Substitutions in a minibinder against a Mesomycoplasma YhcH/YjgK/YiaL family protein

The starting design was a 94-residue minibinder that laid its third and fourth helices across strands and loops of its target, a YhcH/YjgK/YiaL family protein from Mesomycoplasma. All structures and binding effects described here came from computation rather than experiment.

Target sequence: MIFDKLENLHKYKSINKHLPELINFLETTNLSELPLGKVEINGNNLFALNIDALSFDDENAMYEYHKQYADLHIQLEPKEHYFFDFKENLKNVISEFDSEKDVAFYKKDSIRNIVRPRVGEFVFFFPGEAHLPKFTHEQKNIRKLIFKLKVEN

Starting design: NKEKKEIIKKAKKLKKKIKKLAKKDPKEALKVLKEVVKIISKLSEKDAAKELHDFQWDVKDEFKKAGNYTKEIREAIKKIFEIVRILEASLEMN

Predicted complex (target, then binder):
């Protein structure tokens, strides 16, 4: 996983073939003007989810991971916390991997790694990296952007 | 749309019943909670995810206030959140 300032995102261009296009999108687009929902940047290869995300707390939050897409998370408010760990440390499955949804869910069995991004920072997860997003104690919803970057073989 | 309004109206009545029962008869309140989940699950994925998410916040608060936030109630609420996450995952890929 990568946690850094958005101003440094250009340093990571080589980690995914769609990242140069995402960087150009971020430089040329007023994110506050994006419509809610799914926004295609390059079809299914690169898209945004502009959402008022349902939030979760200690009792109900879940780990997830993806195989087909990498995730770049930008919260539009500094309320969201992210747990992460190696998938091997997550022992209790809630939902097995579903290739149509590109997701598996695991119980919150680990709390050892946490990041708390501010506005102007990002969190990036490679495919197969287990992460627990949308975590807060403060409110039912969190305004955020999630960019999905297709992994090419 | 008329079907959506009827489901929400029925769920709202049952939510009020849970508030009344949470202290006096938490076992009956749990039965009503399960019925509300069943009713809300008839909505579209988007509407069900939002209604179930809001419902579980309200219900958790009611059982905590009543002093009856037992293991059985906690497990029922966790099941609601599992449903919500699965619905969200489906919506995000569509």
């Amino acid at each position: 996983m990568i946690f850094d300032k958005l101003e440094n995102l250009h340093k990571y261009k080589s980690i995914n073939k769609h990242l140069p296009e995402l960087i150009n999108f971020l430089e040329t687009t007023n994110l506050s003007e994006l419509p809610l929902g799914k926004v295609e940047i390059n079809g299914n290869n690169l898209f945004a989810l502009n959402i008022d995300a349902l939030s979760f707390d200690d009792e109900n939050a879940m780990y997830e991971y993806h195989k087909q897409y990498a995730d770049l998370h930008i919260q539009l408010e500094p309320k969201e916390h992210y747990f992460f760990d190696f998938k091997e440390n997550l022992k209790n499955v809630i939902s097995e991997f579903d290739s149509e949804k590109d997701v598996a869910f695991y119980k919150k069995d680990s709390i050892r790694n946490i990041v708390r991004p501010r506005v102007g920072e990002f969190v990036f997860f490679f495919p197969g990296e287990a992460h627990l997003p949308k975590f807060t104690h403060e409110q039912k919803n969190i305004r955020k952007l999630i960019f999905k970057l297709k992994v090419e073989n | 749309n008329k079907e959506k309004k009827e489901i929400i109206k029925k769920a709202k009545k049952l939510k009020k019943k849970i508030k009344k029962l949470a202290k006096k008869d938490p076992k009956e309140a749990l039965k009503v909670l399960k019925e509300v989940v069943k009713i809300i699950s008839k909505l579209s994925e988007k509407d069900a995810a939002k209604e179930l998410h809001d419902f579980q916040w309200d219900v958790k608060d009611e059982f905590k206030k009543a002093g009856n936030y037992t293991k059985e109630i906690r497990e029922a609420i966790k099941k609601i959140f599992e449903i919500v996450r699965i619905l969200e995952a489906s919506l995000e890929m569509n």

On helix 3, binder H53 rested against target L54 and K140 and hydrogen-bonded to the backbone of S55, while binder K60 paired with target D57 and E59. On helix 4, F81, V84 and R85 gathered around target F56, with R85 also bridging to target E64. Further along, binder E88 and E92 both formed salt bridges with target K134. Each mutant was made from the best design so far, the template, and compared with it.

H53I+A89L scored far below the template. The mutant could not be placed on the target with confidence, so its contacts were unknown. Isoleucine cannot make the side-chain hydrogen bond that H53 gave target S55, and leucine added bulk where A89 had met target K101. Either substitution could have been responsible.

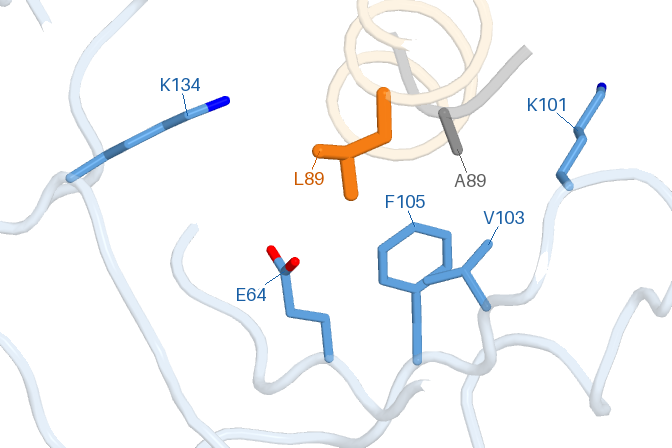
A89L near target K101, V103 and F105, with the old side chain in gray, the new one in orange and target residues in blue. Throughout, dashed lines are the polar contacts of just the one model drawn; only those that persist from model to model count as bonds in the text.

With E88D+A89L, predicted binding was reduced, and again no reliable pose emerged. Aspartate shortened the acid that had reached target K134 and L54, while leucine enlarged its neighbour. The two effects could not be separated.

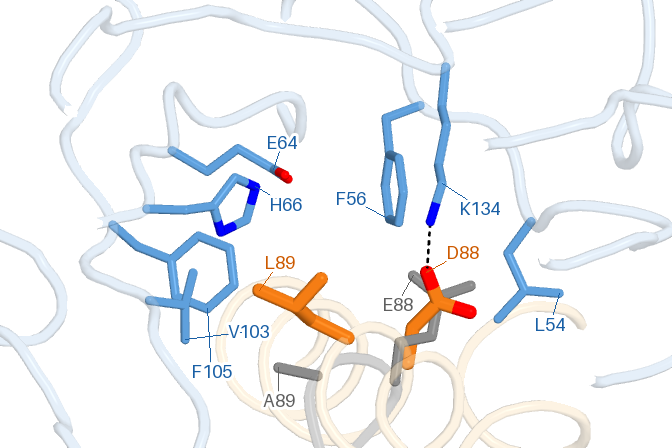
E88D+A89L among target L54, V103, F105 and K134.

E88I alone had lower predicted affinity. Glutamate had both leaned on target L54 and paired with K134. Isoleucine could in principle serve the leucine but offers nothing to the lysine, which suggested that the charge mattered, although the binding mode was too uncertain to check.

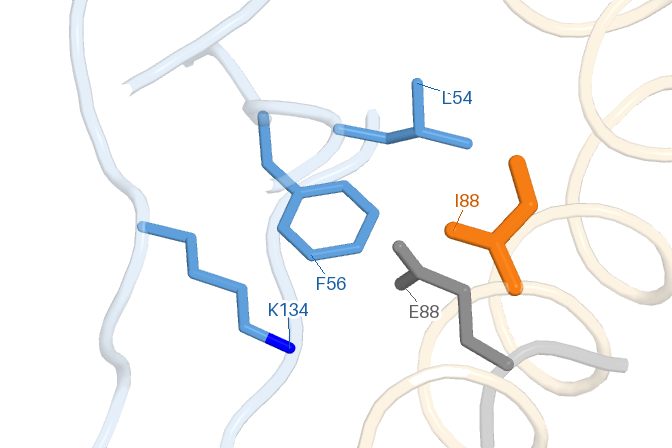
E88I beside target L54, F56 and K134.

Y69H+E92R greatly reduced predicted binding and left no dependable model of the complex. Binder Y69, in the loop between the two helices, had hydrogen-bonded to target E59, and histidine may have been too short to do so. E92 had touched target L49 and paired with K134, so arginine probably replaced an attraction with a repulsion.

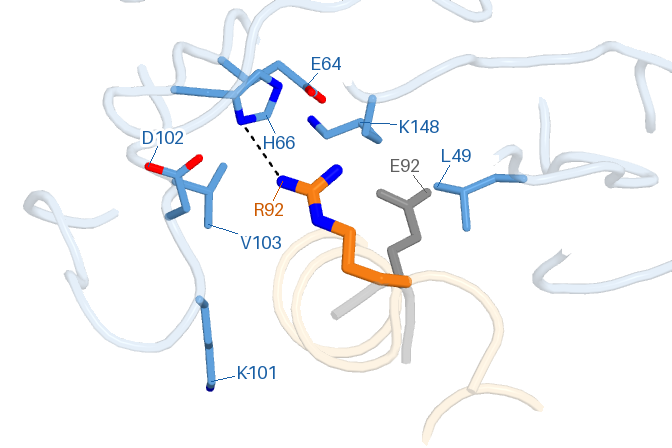
E92R with target L49, E64, K101 and K148.

A49V scored above the template and was carried forward. This helix 3 position lay at the rim of the interface, and valine only grazed target L54, as alanine had. The contacts did not explain the gain.

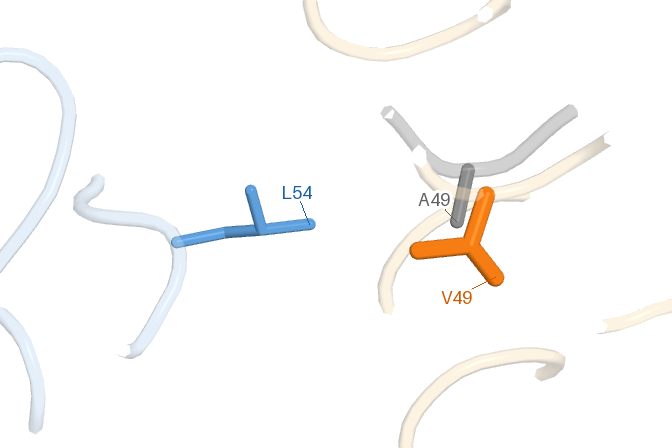
A49V next to target L54.

E92Y+M93F scored far below the new template. Tyrosine kept the contact with target L49 and added I51, but gave up the salt bridge to K134. Phenylalanine stayed on target K101 and exchanged target Y69 for K148. Elsewhere, binder S90 gained a hydrogen bond to target K101, and binder E82 left target M62. The lost charge pair was a plausible cause, though F93 may have contributed.

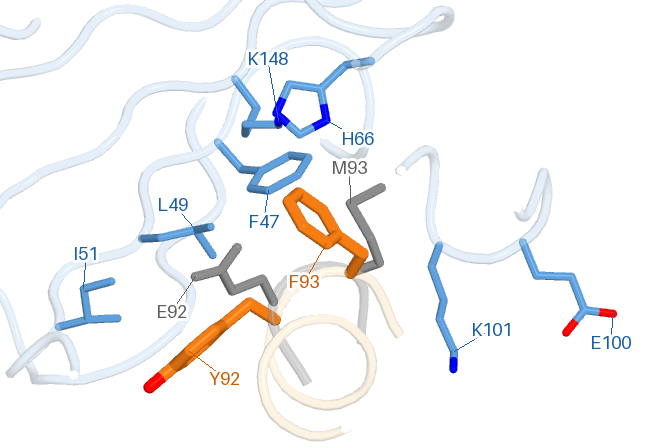
E92Y+M93F against target L49, I51, K101 and K148.

Predicted affinity was lower for H53Y+R85I. Tyrosine still lay on target L54 but lost the histidine's backbone hydrogen bond to S55 and its contact with K140. Isoleucine preserved the arginine's packing against target F56, M62 and F105 and added L54; it removed a positive charge near target K134, but also the salt bridge to E64. Binder E88 gained contact with target L54, while binder Y69 stopped packing against E59. Both substitutions kept nonpolar contact at the expense of a polar interaction, apparently a poor trade.

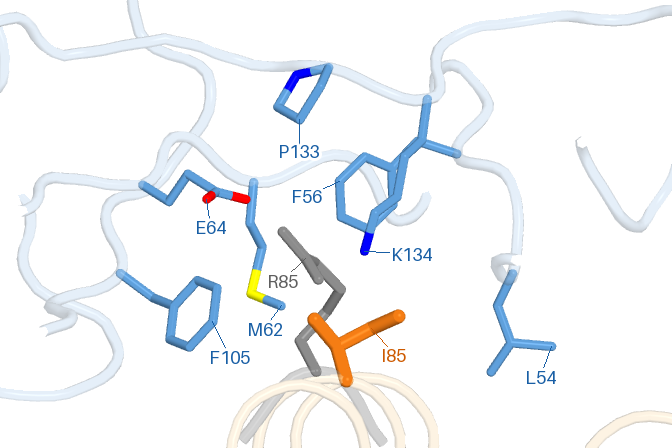
R85I surrounded by target L54, F56, M62, E64 and F105.

E88Q reduced predicted binding. Glutamine lay against target L54 and hydrogen-bonded to its backbone, but the salt bridge with K134 was gone. The end of the helix also changed partners: binder E92 moved from target L49 to I51, and M93 came away from target Y69 and K101. Because glutamine is nearly the size of glutamate, this pointed, as E88I had, to the value of a negative charge here.

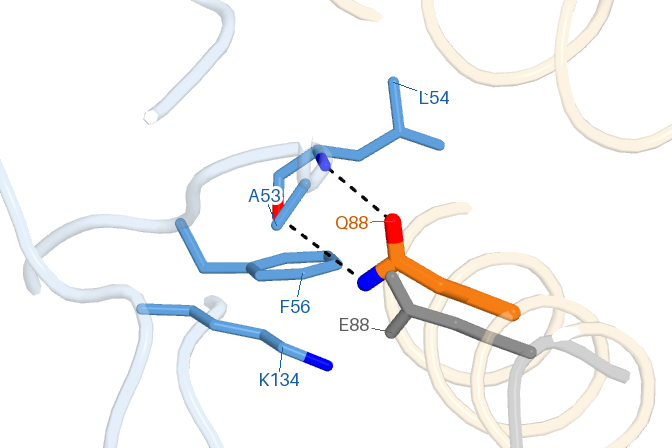
E88Q alongside target L54 and K134.

For V49L, predicted affinity was much lower. Valine had brushed target L54, whereas leucine made no consistent contact with the target. Binder W57 gained contact with L54, but H53 lost its hold on target S55 and K140, and F81 lost target F56. The longer side chain seemed to disturb how the helices were seated, showing how a rim position might affect the centre of an interface.

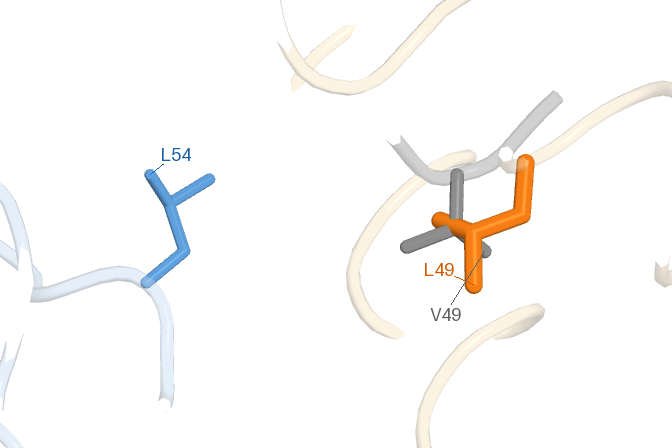
V49L next to target L54.

Q56H+R85W scored far below the template, with no trustworthy placement on the target. Binder Q56 had only skimmed target N60, whereas R85 had lain across target F56, M62 and F105 and paired with E64. A rigid, uncharged indole at that central site was the likelier cause, but neither substitution was tested alone.

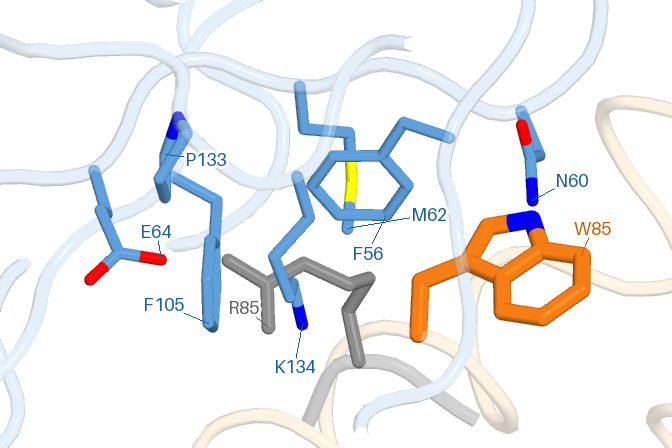
R85W among target F56, M62, E64 and F105.

Predicted binding was reduced by D54V+I86V. Binder D54 had made glancing contact with target K140, which valine did not maintain. At position 86, the smaller side chain kept target F105 and swapped S95 for K101. Removing an acid near a lysine may have cost something, as may valine's modest helix propensity, but these small contact changes gave no clear answer.

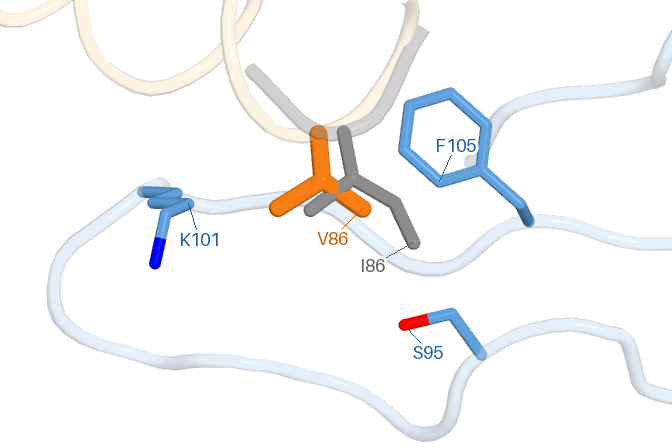
I86V with target S95, K101 and F105.

A89M had much lower predicted affinity. In the template, the alanine methyl sat directly against target F105, and with methionine the pose became uncertain. This single substitution suggested that there was little room at position 89, and that A89L might have burdened the earlier pairs.

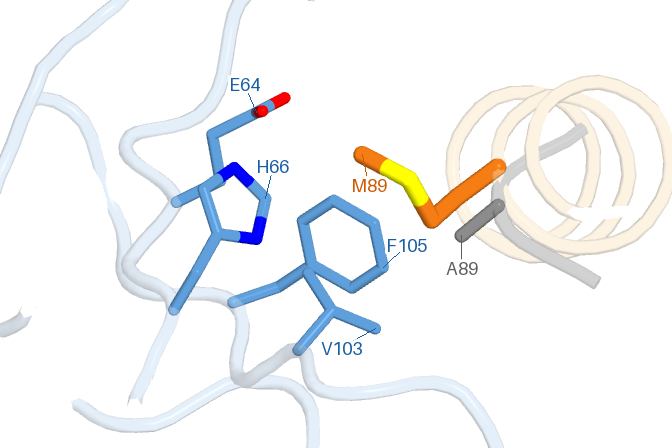
A89M near target E64, H66, V103 and F105.

K78R+E88D greatly improved predicted binding, and both substitutions joined A49V in the template. Arginine lay against target E59 as lysine had, although it came near the like charge of target K107. Aspartate touched target L54 and no longer bridged to K134. The gains appeared on helix 3, where H53 added a hydrogen bond to the backbone of target K140, and W57 settled against target S55 and bonded to its backbone. Meanwhile binder K60 and Y69 lost their bonds to target E59.

The pair seemed to have reseated the binder, and neither substitution could be credited alone. The salt bridge from position 88 was evidently dispensable in this setting. Unlike isoleucine and glutamine, however, aspartate kept a negative charge in the neighbourhood of target K134, which may have been what counted.

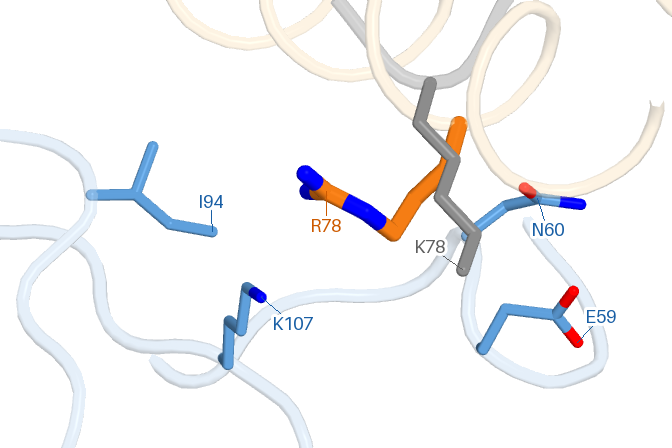
K78R beside target E59, N60, I94 and K107.

Y69Q+A89L scored far below this template. Binder Y69 by then only grazed target D58, E59 and N60, and glutamine found no lasting partner. Leucine kept target F105 and reached V103, yet binder W57 lost its packing on target S55, K64 its salt bridge to target D57, and I86 its contact with target S95. As with A89M, extra bulk at 89 may have pushed the binder out of position, though a cost from Y69Q could not be excluded.

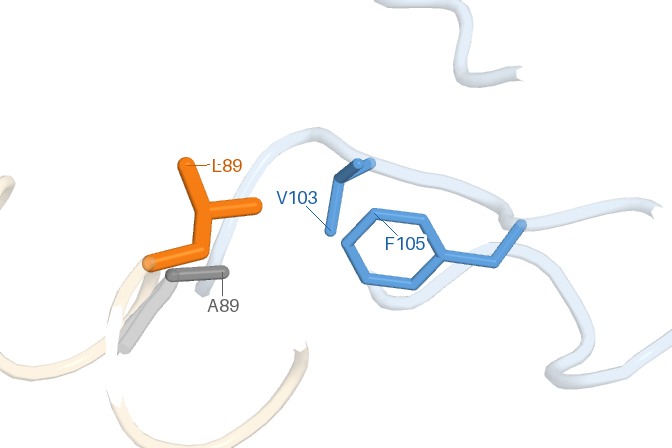
A89L against target V103 and F105.

With E92F, predicted affinity was much lower. Phenylalanine retained target I51 and added L49, but could not pair with K134. Binder W57 lost its packing along target S55, F56 and D57, and new contacts from H53 to target S55 and from Q56 to target N60 did not compensate. Taken with the mutants containing arginine or tyrosine here, this argued that position 92 needed its acid more than extra hydrophobic surface.

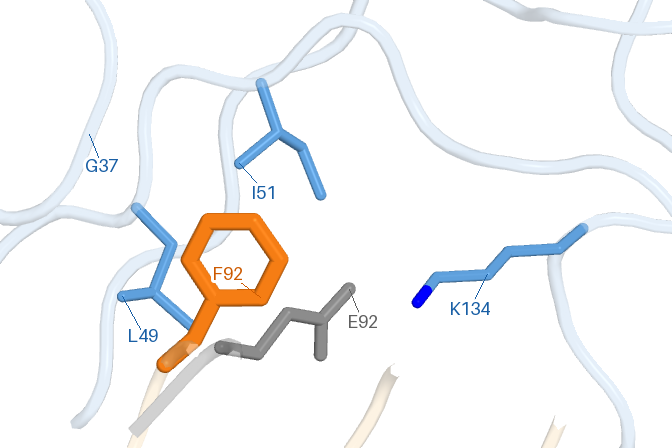
E92F with target L49, I51 and K134.

The best design overall was A49V+K78R+E88D, which scored far above the starting design.

Final design: NKEKKEIIKKAKKLKKKIKKLAKKDPKEALKVLKEVVKIISKLSEKDAVKELHDFQWDVKDEFKKAGNYTKEIREAIRKIFEIVRILDASLEMN

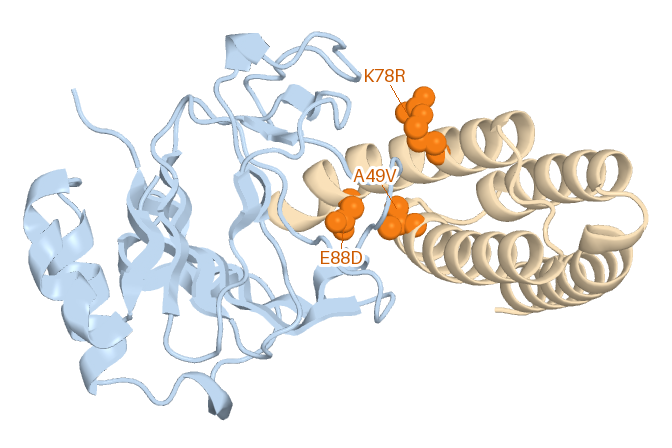
The whole final complex, with the target in pale blue, the binder in pale orange and the side chains of A49V, K78R and E88D as orange spheres.

The final interface was modelled with confidence, and the predictions favored a binder that combined backbone recognition, close packing and matched charges. On helix 3, that meant rings able to hydrogen-bond, H53 and W57, engaging the target backbone at S55 and packing against K140. Basic K60, K64 and R74 faced the target's acidic D57 to E59 loop, with R78 alongside, and binder D58 paired with target K140. On helix 4, aromatic F81 and the long side chain of R85 covered target F56, R85 also paired with E64, and I86 and A89 lay on target F105. Several of these, including W57 and F81, were never substituted, so their roles rested on the modelled contacts alone.

The predictions further favored valine at binder position 49, a small residue at 89, glutamate at 92 to meet target K134, and an acid at 88, best as aspartate together with R78. They argued against leucine at 49, bulk at 89, and exchanging the polar side chains at 53, 85, 88 or 92 for hydrophobic ones, although the evidence at 53 and 85 came only from paired substitutions.